Side-chain edits in a minibinder against a Fido domain-containing protein

The target is a Fido domain-containing protein from Actinomycetes, and the sequence used may represent a single domain. Its site combines helical segments that present aspartates and an arginine with loops that present tyrosines and small polar side chains.

Target sequence: MLAGNTPVLVHNTGPACGLGGFKAGVTPDEITGINRGFGGETLLSGSPENTMINASRYNSFWDKSAVVIRDIAGSHMFNNGNKRTAQAVVEQLMERNGVTSGPTSQDLRSVIDRVGKGQLHSIDDISSALRGY

Starting minibinder, 87 residues: MTKEEFLEKAEKLFEDEAKELRAYVRKKKGKYSKEAEREMEASRKAYRKEGHKLFRQTGGNLEEEFDRIMRRAHREFLAIIEKFKRR

Predicted starting complex, target first:
């Protein structure tokens, strides 16, 4: 299962630990901060806090990540920067959780674009797209 | 759900999918159309959804097995579609 020589440090002891049911999560403040960096200012739908609650209802990394994408990019959580925010958050989650066999940045962007366009809706479809099946 | 029970149910689910797709191609007498492909894609989507439901009943355990089965089903679907298109 391991993809060779990439070292992975898993940090279980921080404010992000266990958020969303991720082994190493991303905090709501981090999500908001990432979005401000992409020009966002206000919430339009849902919230990073609610997204963590929603993600916690699933057990797999990919289902949880699909929730993050749906709630940020699909539901247009912020007034601006939703796709870039969703991508940055999922990439941070992959890094923090040592995920080395996931989509490339290009493939991840493609999935997020489809969600933002309304071409992918359900957690099942988003999760499958992230995995390539 | 045990590993053996999950594998049995998931493998049967996608065996049924493949049988249904091949029967559909026979019903069309091997004559490809974009509409037929869309119907087969809709069926693929429904079976994928059922696969996710089964996986969730494991409580998120058996992810590697689930991944293998889902990729196999995807490859089988693509093989059936490609053979259909070549006719």
């Amino acid at each position: 299962m391991l993809a060779g020589n990439t070292p992975v440090l898993v940090h279980n002891t921080g404010p992000a630990c266990g958020l969303g049911g991720f082994k190493a999560g991303v905090t709501p403040d981090e999500i908001t901060g990432i979005n401000r960096g992409f020009g966002g200012e206000t919430l339009l739908s849902g919230s990073p806090e609610n997204t963590m609650i929603n993600a916690s209802r699933y057990n797999s990394f990919w289902d949880k990540s699909a929730v993050v994408i749906r709630d940020i990019a699909g539901s247009h959580m912020f007034n601006n920067g939703n796709k870039r925010t969703a991508q940055a958050v999922v990439e941070q989650l992959m890094e923090r959780n040592g995920v080395t066999s996931g989509p490339t940045s290009q493939d991840l962007r493609s999935v997020i674009d489809r969600v933002g366009k309304g071409q992918l809706h359900s957690i099942d479809d988003i999760s499958s797209a992230l995995r390539g099946y | 759900m045990t590993k053996e029970e999950f594998l049995e149910k998931a493998e049967k689910l996608f065996e049924d999918e493949a049988k249904e797709l091949r029967a559909y191609v026979r019903k069309k007498k091997g004559k490809y159309s974009k509409e037929a492909e869309r119907e087969m894609e809709a069926s693929r989507k429904a079976y994928r959804k059922e696969g996710h439901k089964l996986f969730r009943q494991t409580g998120g355990n058996l992810e590697e097995e689930f991944d293998r089965i889902m990729r196999r089903a995807h490859r089988e679907f693509l093989a059936i579609i490609e053979k259909f298109k070549r006719r």

In the starting model, binder helix 2 meets the target's Asp63, Asp124 and Asp125, along with Tyr58, Ser60 and Ser128. Binder helix 3 lies against the target's Arg131 and Tyr133. All structures, and all gains or losses in binding, are computational estimates rather than measurements. Each step edits the best binder so far, called the reference, and is compared with it.

In step 1, changing Phe55 to Ser, Arg56 to Trp and His74 to Val sharply lowers predicted binding. In the reference, Phe55 rests on target Ser60, His74 rests on target Tyr133, and Arg56 forms salt bridges with target Asp63 and Asp124 while lying against Tyr58. The variant cannot be placed reliably on the target. Loss of the salt bridges is a plausible cause, but the edits are not separated.

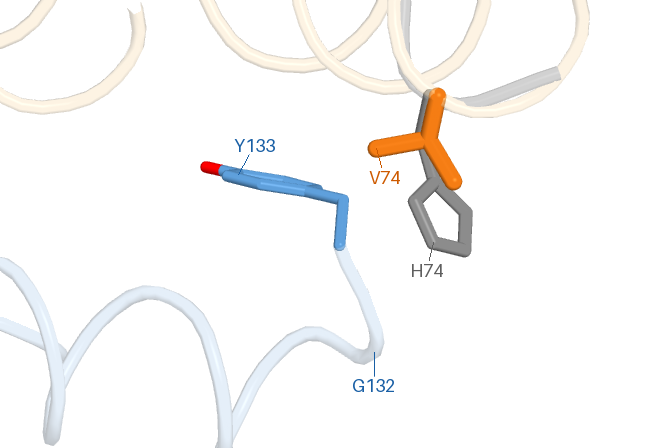
His74 to Val near target Gly132 and Tyr133, overlaid on the reference pose, with the old side chain gray, the new one orange and target residues blue. Throughout, dashed lines are the polar contacts of just the one model drawn; the text follows the consensus of the predictions, so the two can differ.

Step 2 changes Lys45 to Ile, Arg56 to Asn and Glu64 to Ile, and the variant is predicted to bind far more weakly than the reference. Glu64, on helix 3, has no stable target contact, whereas Lys45, on helix 2, pairs with target Asp125. Neutral residues at 45 and 56 cannot form salt bridges with the acidic patch, which may explain why no dependable complex emerges.

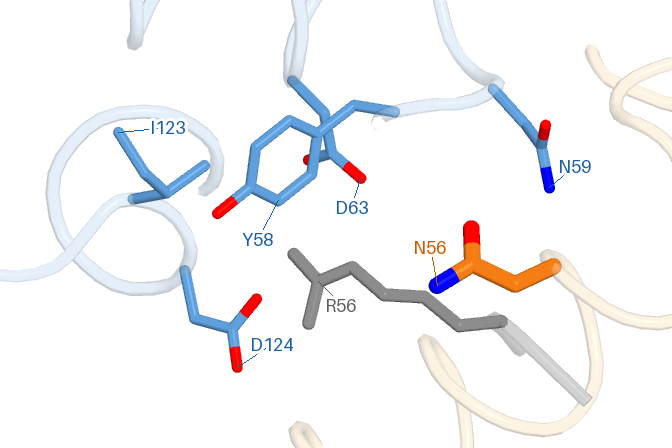
Arg56 to Asn, with target Tyr58, Asn59, Asp63, Ile123 and Asp124.

In step 3, the modelled grip of the variant with Arg48 to Ile, His52 to Asp and Arg56 to Asp loosens greatly. In the reference, Arg48 pairs with target Asp125, while His52 sits against target Asp124 and hydrogen bonds to its backbone and to Ser128. The new arrangement is uncertain, but carboxylates on this face of helix 2 would probably be repelled by the target's aspartates.

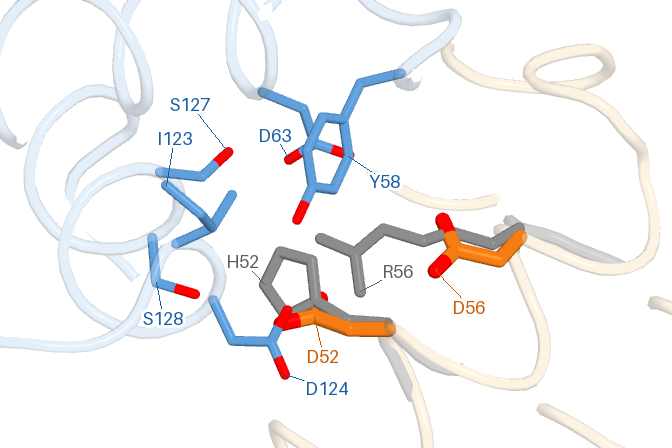
His52 to Asp and Arg56 to Asp, overlaid on the reference pose near target Tyr58, Asp63, Asp124 and Ser128.

With Arg56 to Asp, Glu64 to Lys and His74 to Arg in step 4, the binder is predicted to grip the target less well. Neither Asp56 nor Lys64 holds a lasting contact. Arg74 lies against target Gly132 and Tyr133 but brings its positive charge close to target Arg114. The binder shifts, so that its His52 loses its contacts with target Asp124 and Ser128 while its Arg48 reaches target Tyr133. Lost attraction and new repulsion may both contribute.

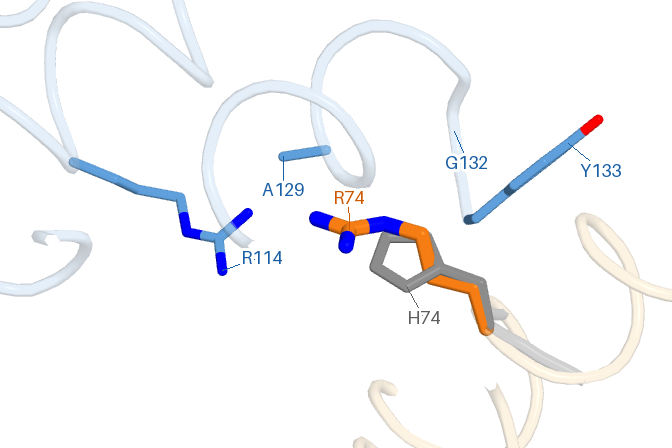
His74 to Arg near target Arg114, Gly132 and Tyr133, with the reference binder overlaid on the variant's pose.

The step 5 variant, with Lys34 to Glu, Ser43 to Lys and Arg48 to Met, behaves in the predictions as an improved binder. All three positions are on helix 2, and 34 and 43 make no consistent target contact before or after. Position 48 trades its salt bridge with target Asp125 for packing against Tyr133. A flexible, nonpolar methionine suits an aromatic ring, and the binder's Lys45 is still available to pair with Asp125. That exchange is a plausible explanation, although Met48 is not tested alone. All three edits are carried into the new reference.

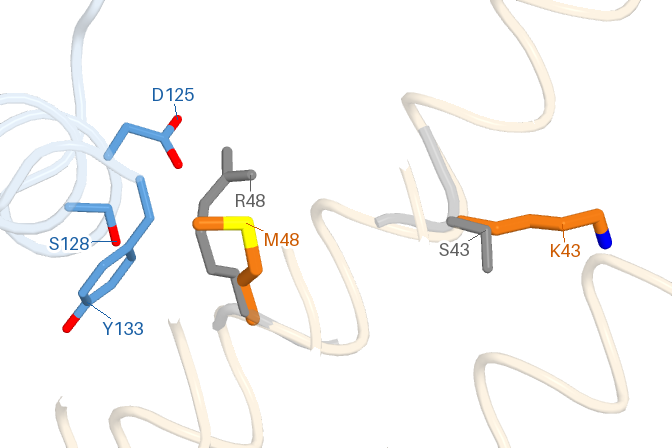
Arg48 to Met and Ser43 to Lys, with target Asp125, Ser128 and Tyr133.

In step 6, the expected effect on affinity of Lys49 to Tyr, His52 to Arg and Arg71 to Tyr is strongly detrimental. In the reference, Lys49 only grazes target Asp124, while Arg71 hydrogen bonds to the backbone of target Arg131 and lies along Tyr133. The variant has no well-defined binding mode. A long arginine may fail to reproduce the hydrogen bonds of His52, and a rigid tyrosine may miss the backbone that Arg71 reaches.

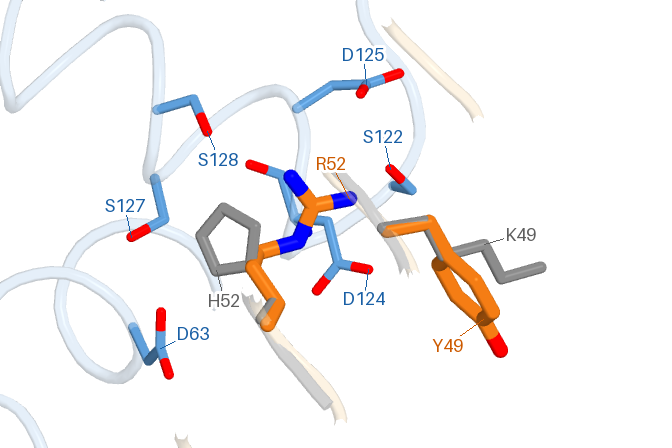
His52 to Arg and Lys49 to Tyr, overlaid on the reference pose near target Asp63, Asp124, Asp125 and Ser128.

In step 7, Arg56 to Asp alone greatly lowers computed binding. The edit replaces the partner of target Asp63 and Asp124 with a short side chain of their own charge, and the binder no longer docks convincingly. This isolates position 56 as important. The contacts do not explain why the loss is milder in step 4, which includes the same edit.

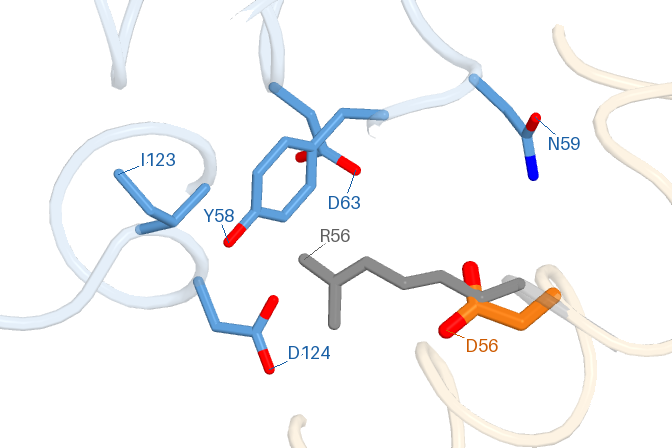
Arg56 to Asp, with target Tyr58, Asn59, Asp63, Ile123 and Asp124.

Step 8 combines His52 to Gly, Arg56 to Asp and Arg68 to Lys, and against the reference this variant is predicted to bind much more weakly. Arg68, on helix 3, has no regular partner on the target. Glycine removes the hydrogen-bonding ring at 52 and tends to destabilize helices. No reliable complex results, but the charge reversal at 56 could account for that by itself.

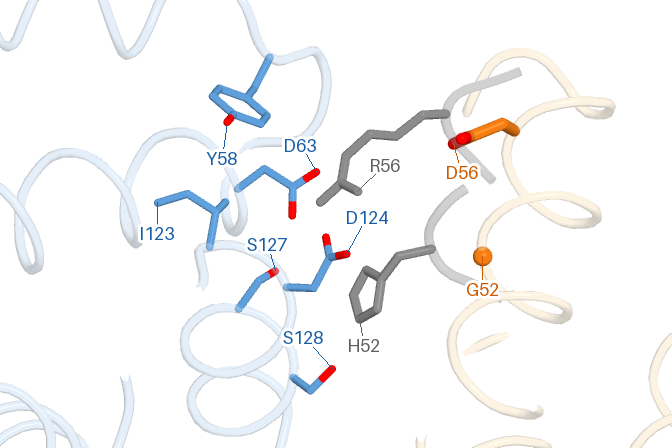
Arg56 to Asp and His52 to Gly, with target Tyr58, Asp63, Asp124 and Ser128.

In step 9, the predicted grip of the Asp67 to Leu variant loosens. Asp67, on helix 3, forms a salt bridge with target Arg131 and a hydrogen bond with Tyr133, and a leucine side chain can make neither. The binder adopts a different pose, in which Leu67 touches target His76. This suggests that the aspartate helps set where the binder sits.

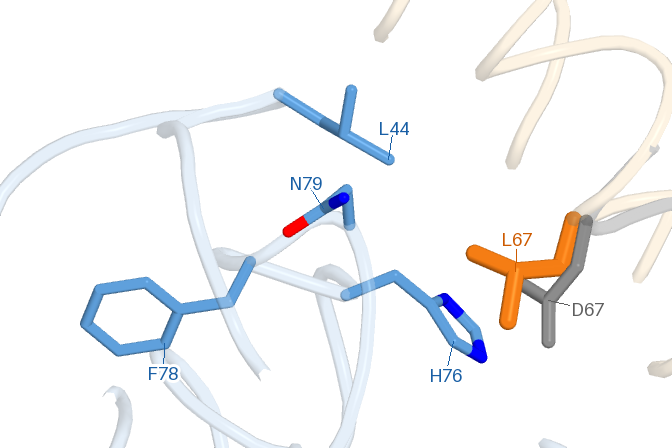
Asp67 to Leu near target Leu44, His76, Phe78 and Asn79, with the reference binder overlaid on the variant's pose.

With Arg71 to Val in step 10, the binder is expected to hold the target far less well. Its placement becomes uncertain. Valine has no side-chain donor for the backbone of target Arg131 and is probably too short to cover Tyr133 as arginine does, so both reach and polarity may matter here.

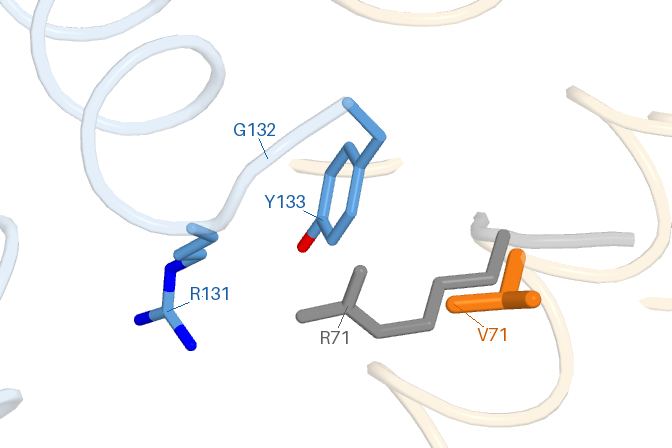
Arg71 to Val, with target Arg131, Gly132 and Tyr133.

The step 11 variant, Lys49 to Ala, is modelled as a weaker binder. Both side chains make only marginal contact with target Asp124, so direct contacts do not explain the result. The lysine may contribute a longer-range attraction between helix 2 and the acidic patch.

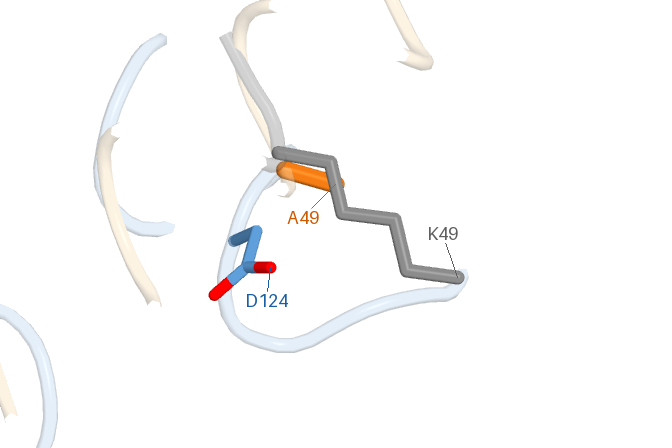
Lys49 to Ala, with target Asp124.

In step 12, the computed effect of Lys49 to Arg, Glu63 to Tyr and Met70 to Ser on affinity is very unfavorable. In the reference, Glu63 lies against target Arg131 and forms a salt bridge with it, and Met70 contacts target Tyr133. Position 49 keeps its charge, but helix 3 loses both an acid and a nonpolar surface. Either loss could underlie the absence of a trustworthy pose.

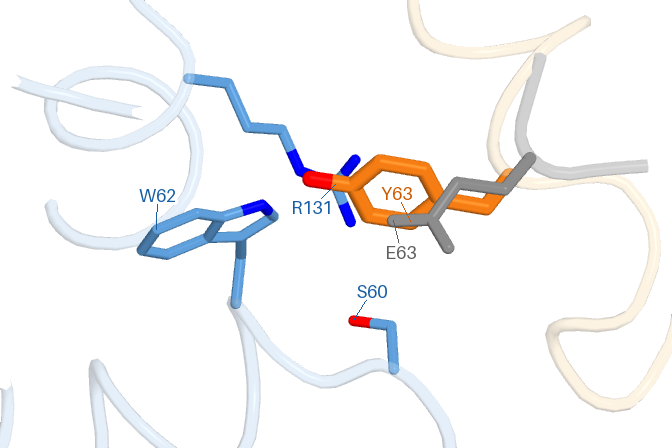
Glu63 to Tyr, overlaid on the reference pose near target Ser60, Trp62 and Arg131.

In step 13, Asp67 to Gln lowers predicted binding steeply. The variant finds no clear position on the target. Glutamine can hydrogen bond, but it is longer than aspartate and lacks the charge to pair with target Arg131. Together with the leucine result, this points to a need for a carboxylate at 67.

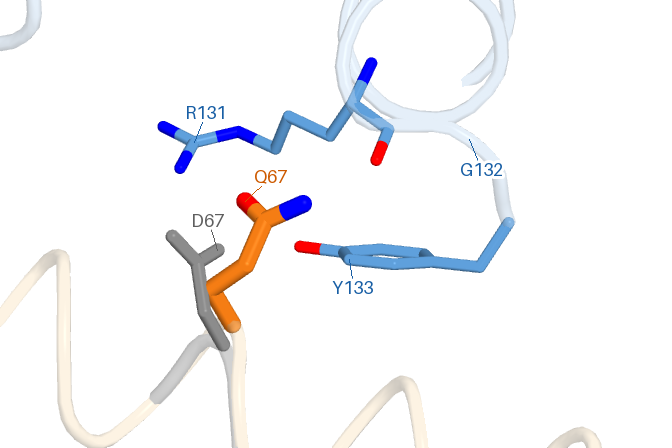
Asp67 to Gln, overlaid on the reference pose near target Arg131, Gly132 and Tyr133.

Step 14 changes Glu63 to Arg, and the variant is expected to bind more weakly than the reference. Arg63 still touches target Arg131, but like charges replace the salt bridge. The binder's Asp67 gains packing against target Tyr133, while on helix 2, His52 loses its hydrogen bond to the backbone of target Asp124, Phe55 leaves target Ser60 and Arg56 leaves target Tyr58. Local repulsion appears to disturb the neighboring helix as well.

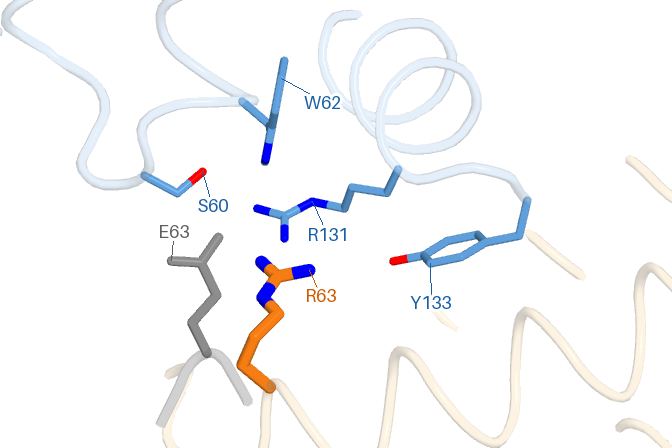
Glu63 to Arg, with target Ser60, Trp62, Arg131 and Tyr133.

In step 15, the computed grip of the variant with Arg56 to Lys, Asp67 to Asn and Arg71 to Gln loosens severely. These edits are chemically mild, yet no credible complex forms. Lysine lacks the broad guanidinium group that pairs with target Asp63 and Asp124, asparagine has no charge for target Arg131, and glutamine may fall short of that residue's backbone. Their separate costs are unknown.

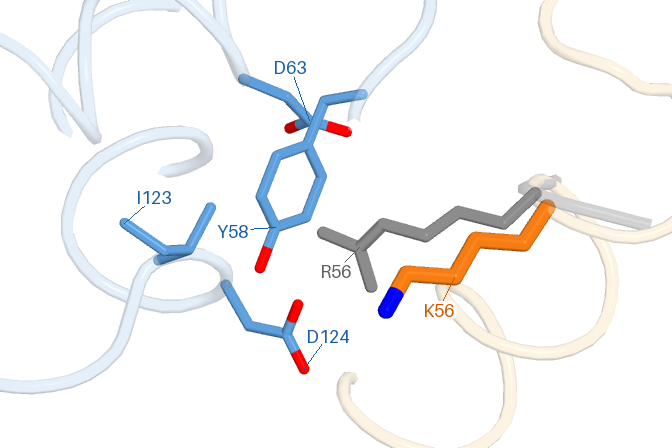
Arg56 to Lys, overlaid on the reference pose near target Tyr58, Asp63, Ile123 and Asp124.

With His74 to Met in step 16, the binder is predicted to grip the target better. This helix 3 position contacts target Tyr133 both before and after. In addition, the binder's Arg44 now hydrogen bonds to the backbone of Tyr133, and its Asp67 packs against that residue. Methionine may adapt to the ring better than histidine does, letting neighboring side chains close around it. The edit is carried into the reference.

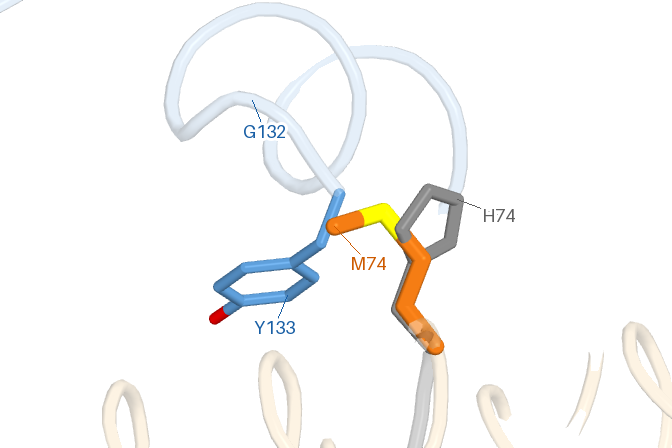
His74 to Met, with target Gly132 and Tyr133.

The step 17 variant, with Phe55 to Met, Arg56 to Lys and Glu63 to Val, behaves computationally as a badly compromised binder. It gives up the ring against target Ser60, the guanidinium facing target Asp63 and Asp124, and an acid paired with target Arg131. Its binding mode is unresolved. Keeping a positive charge at 56 is not enough in this combination, although lysine is not tested there alone.

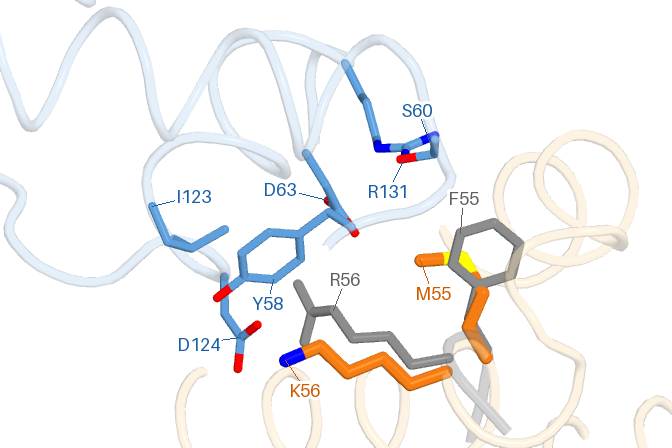
Arg56 to Lys and Phe55 to Met, overlaid on the reference pose near target Tyr58, Ser60, Asp63, Asp124 and Arg131.

In step 18, the predicted effect on affinity of Arg56 to Asp, now made alongside Met74, is strongly detrimental. As in step 7, the binder cannot be positioned with confidence. The added contacts around target Tyr133 apparently do not offset an acid facing target Asp63 and Asp124.

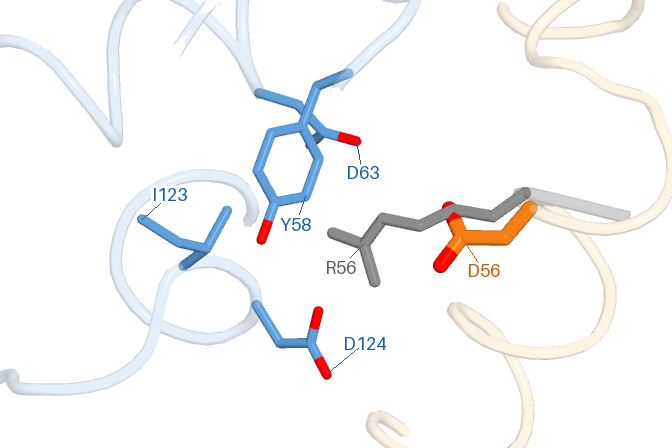
Arg56 to Asp, overlaid on the reference pose near target Tyr58, Asp63, Ile123 and Asp124.

The best design overall is that of step 16, which carries Lys34 to Glu, Ser43 to Lys, Arg48 to Met and His74 to Met. It is predicted to bind far better than the starting design, and its interface is modelled with confidence.

Final sequence: MTKEEFLEKAEKLFEDEAKELRAYVRKKKGKYSEEAEREMEAKRKAYMKEGHKLFRQTGGNLEEEFDRIMRRAMREFLAIIEKFKRR

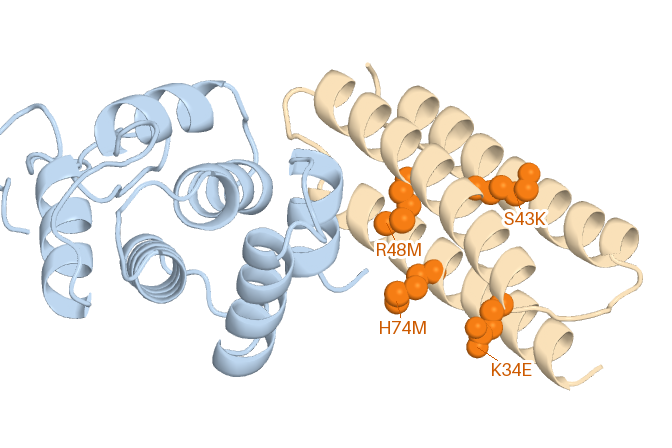
The whole final complex, with the target pale blue, the binder pale orange and side chains that differ from the start as orange spheres.

The predictions favor a binder that matches both charged regions of this site. Facing target Asp63, Asp124 and Asp125, they favor positive side chains on helix 2, above all Arg56, with support from Lys49. The binder's Lys45 adds a salt bridge, His52 adds hydrogen bonds and Phe55 adds packing, although these three are edited only in combinations. Facing target Arg131, the predictions favor acids at binder positions 63 and 67, and a long hydrogen-bond donor, Arg71, that reaches the target backbone.

Around target Tyr133, the favored design places flexible, nonpolar methionines at 48, 70 and 74, with the most direct evidence at 74, while its Arg44 holds the tyrosine's backbone. The predictions argue against reversing the charge at binder positions 56 or 63, neutralizing 67, or substituting short nonpolar side chains at 49 or 71.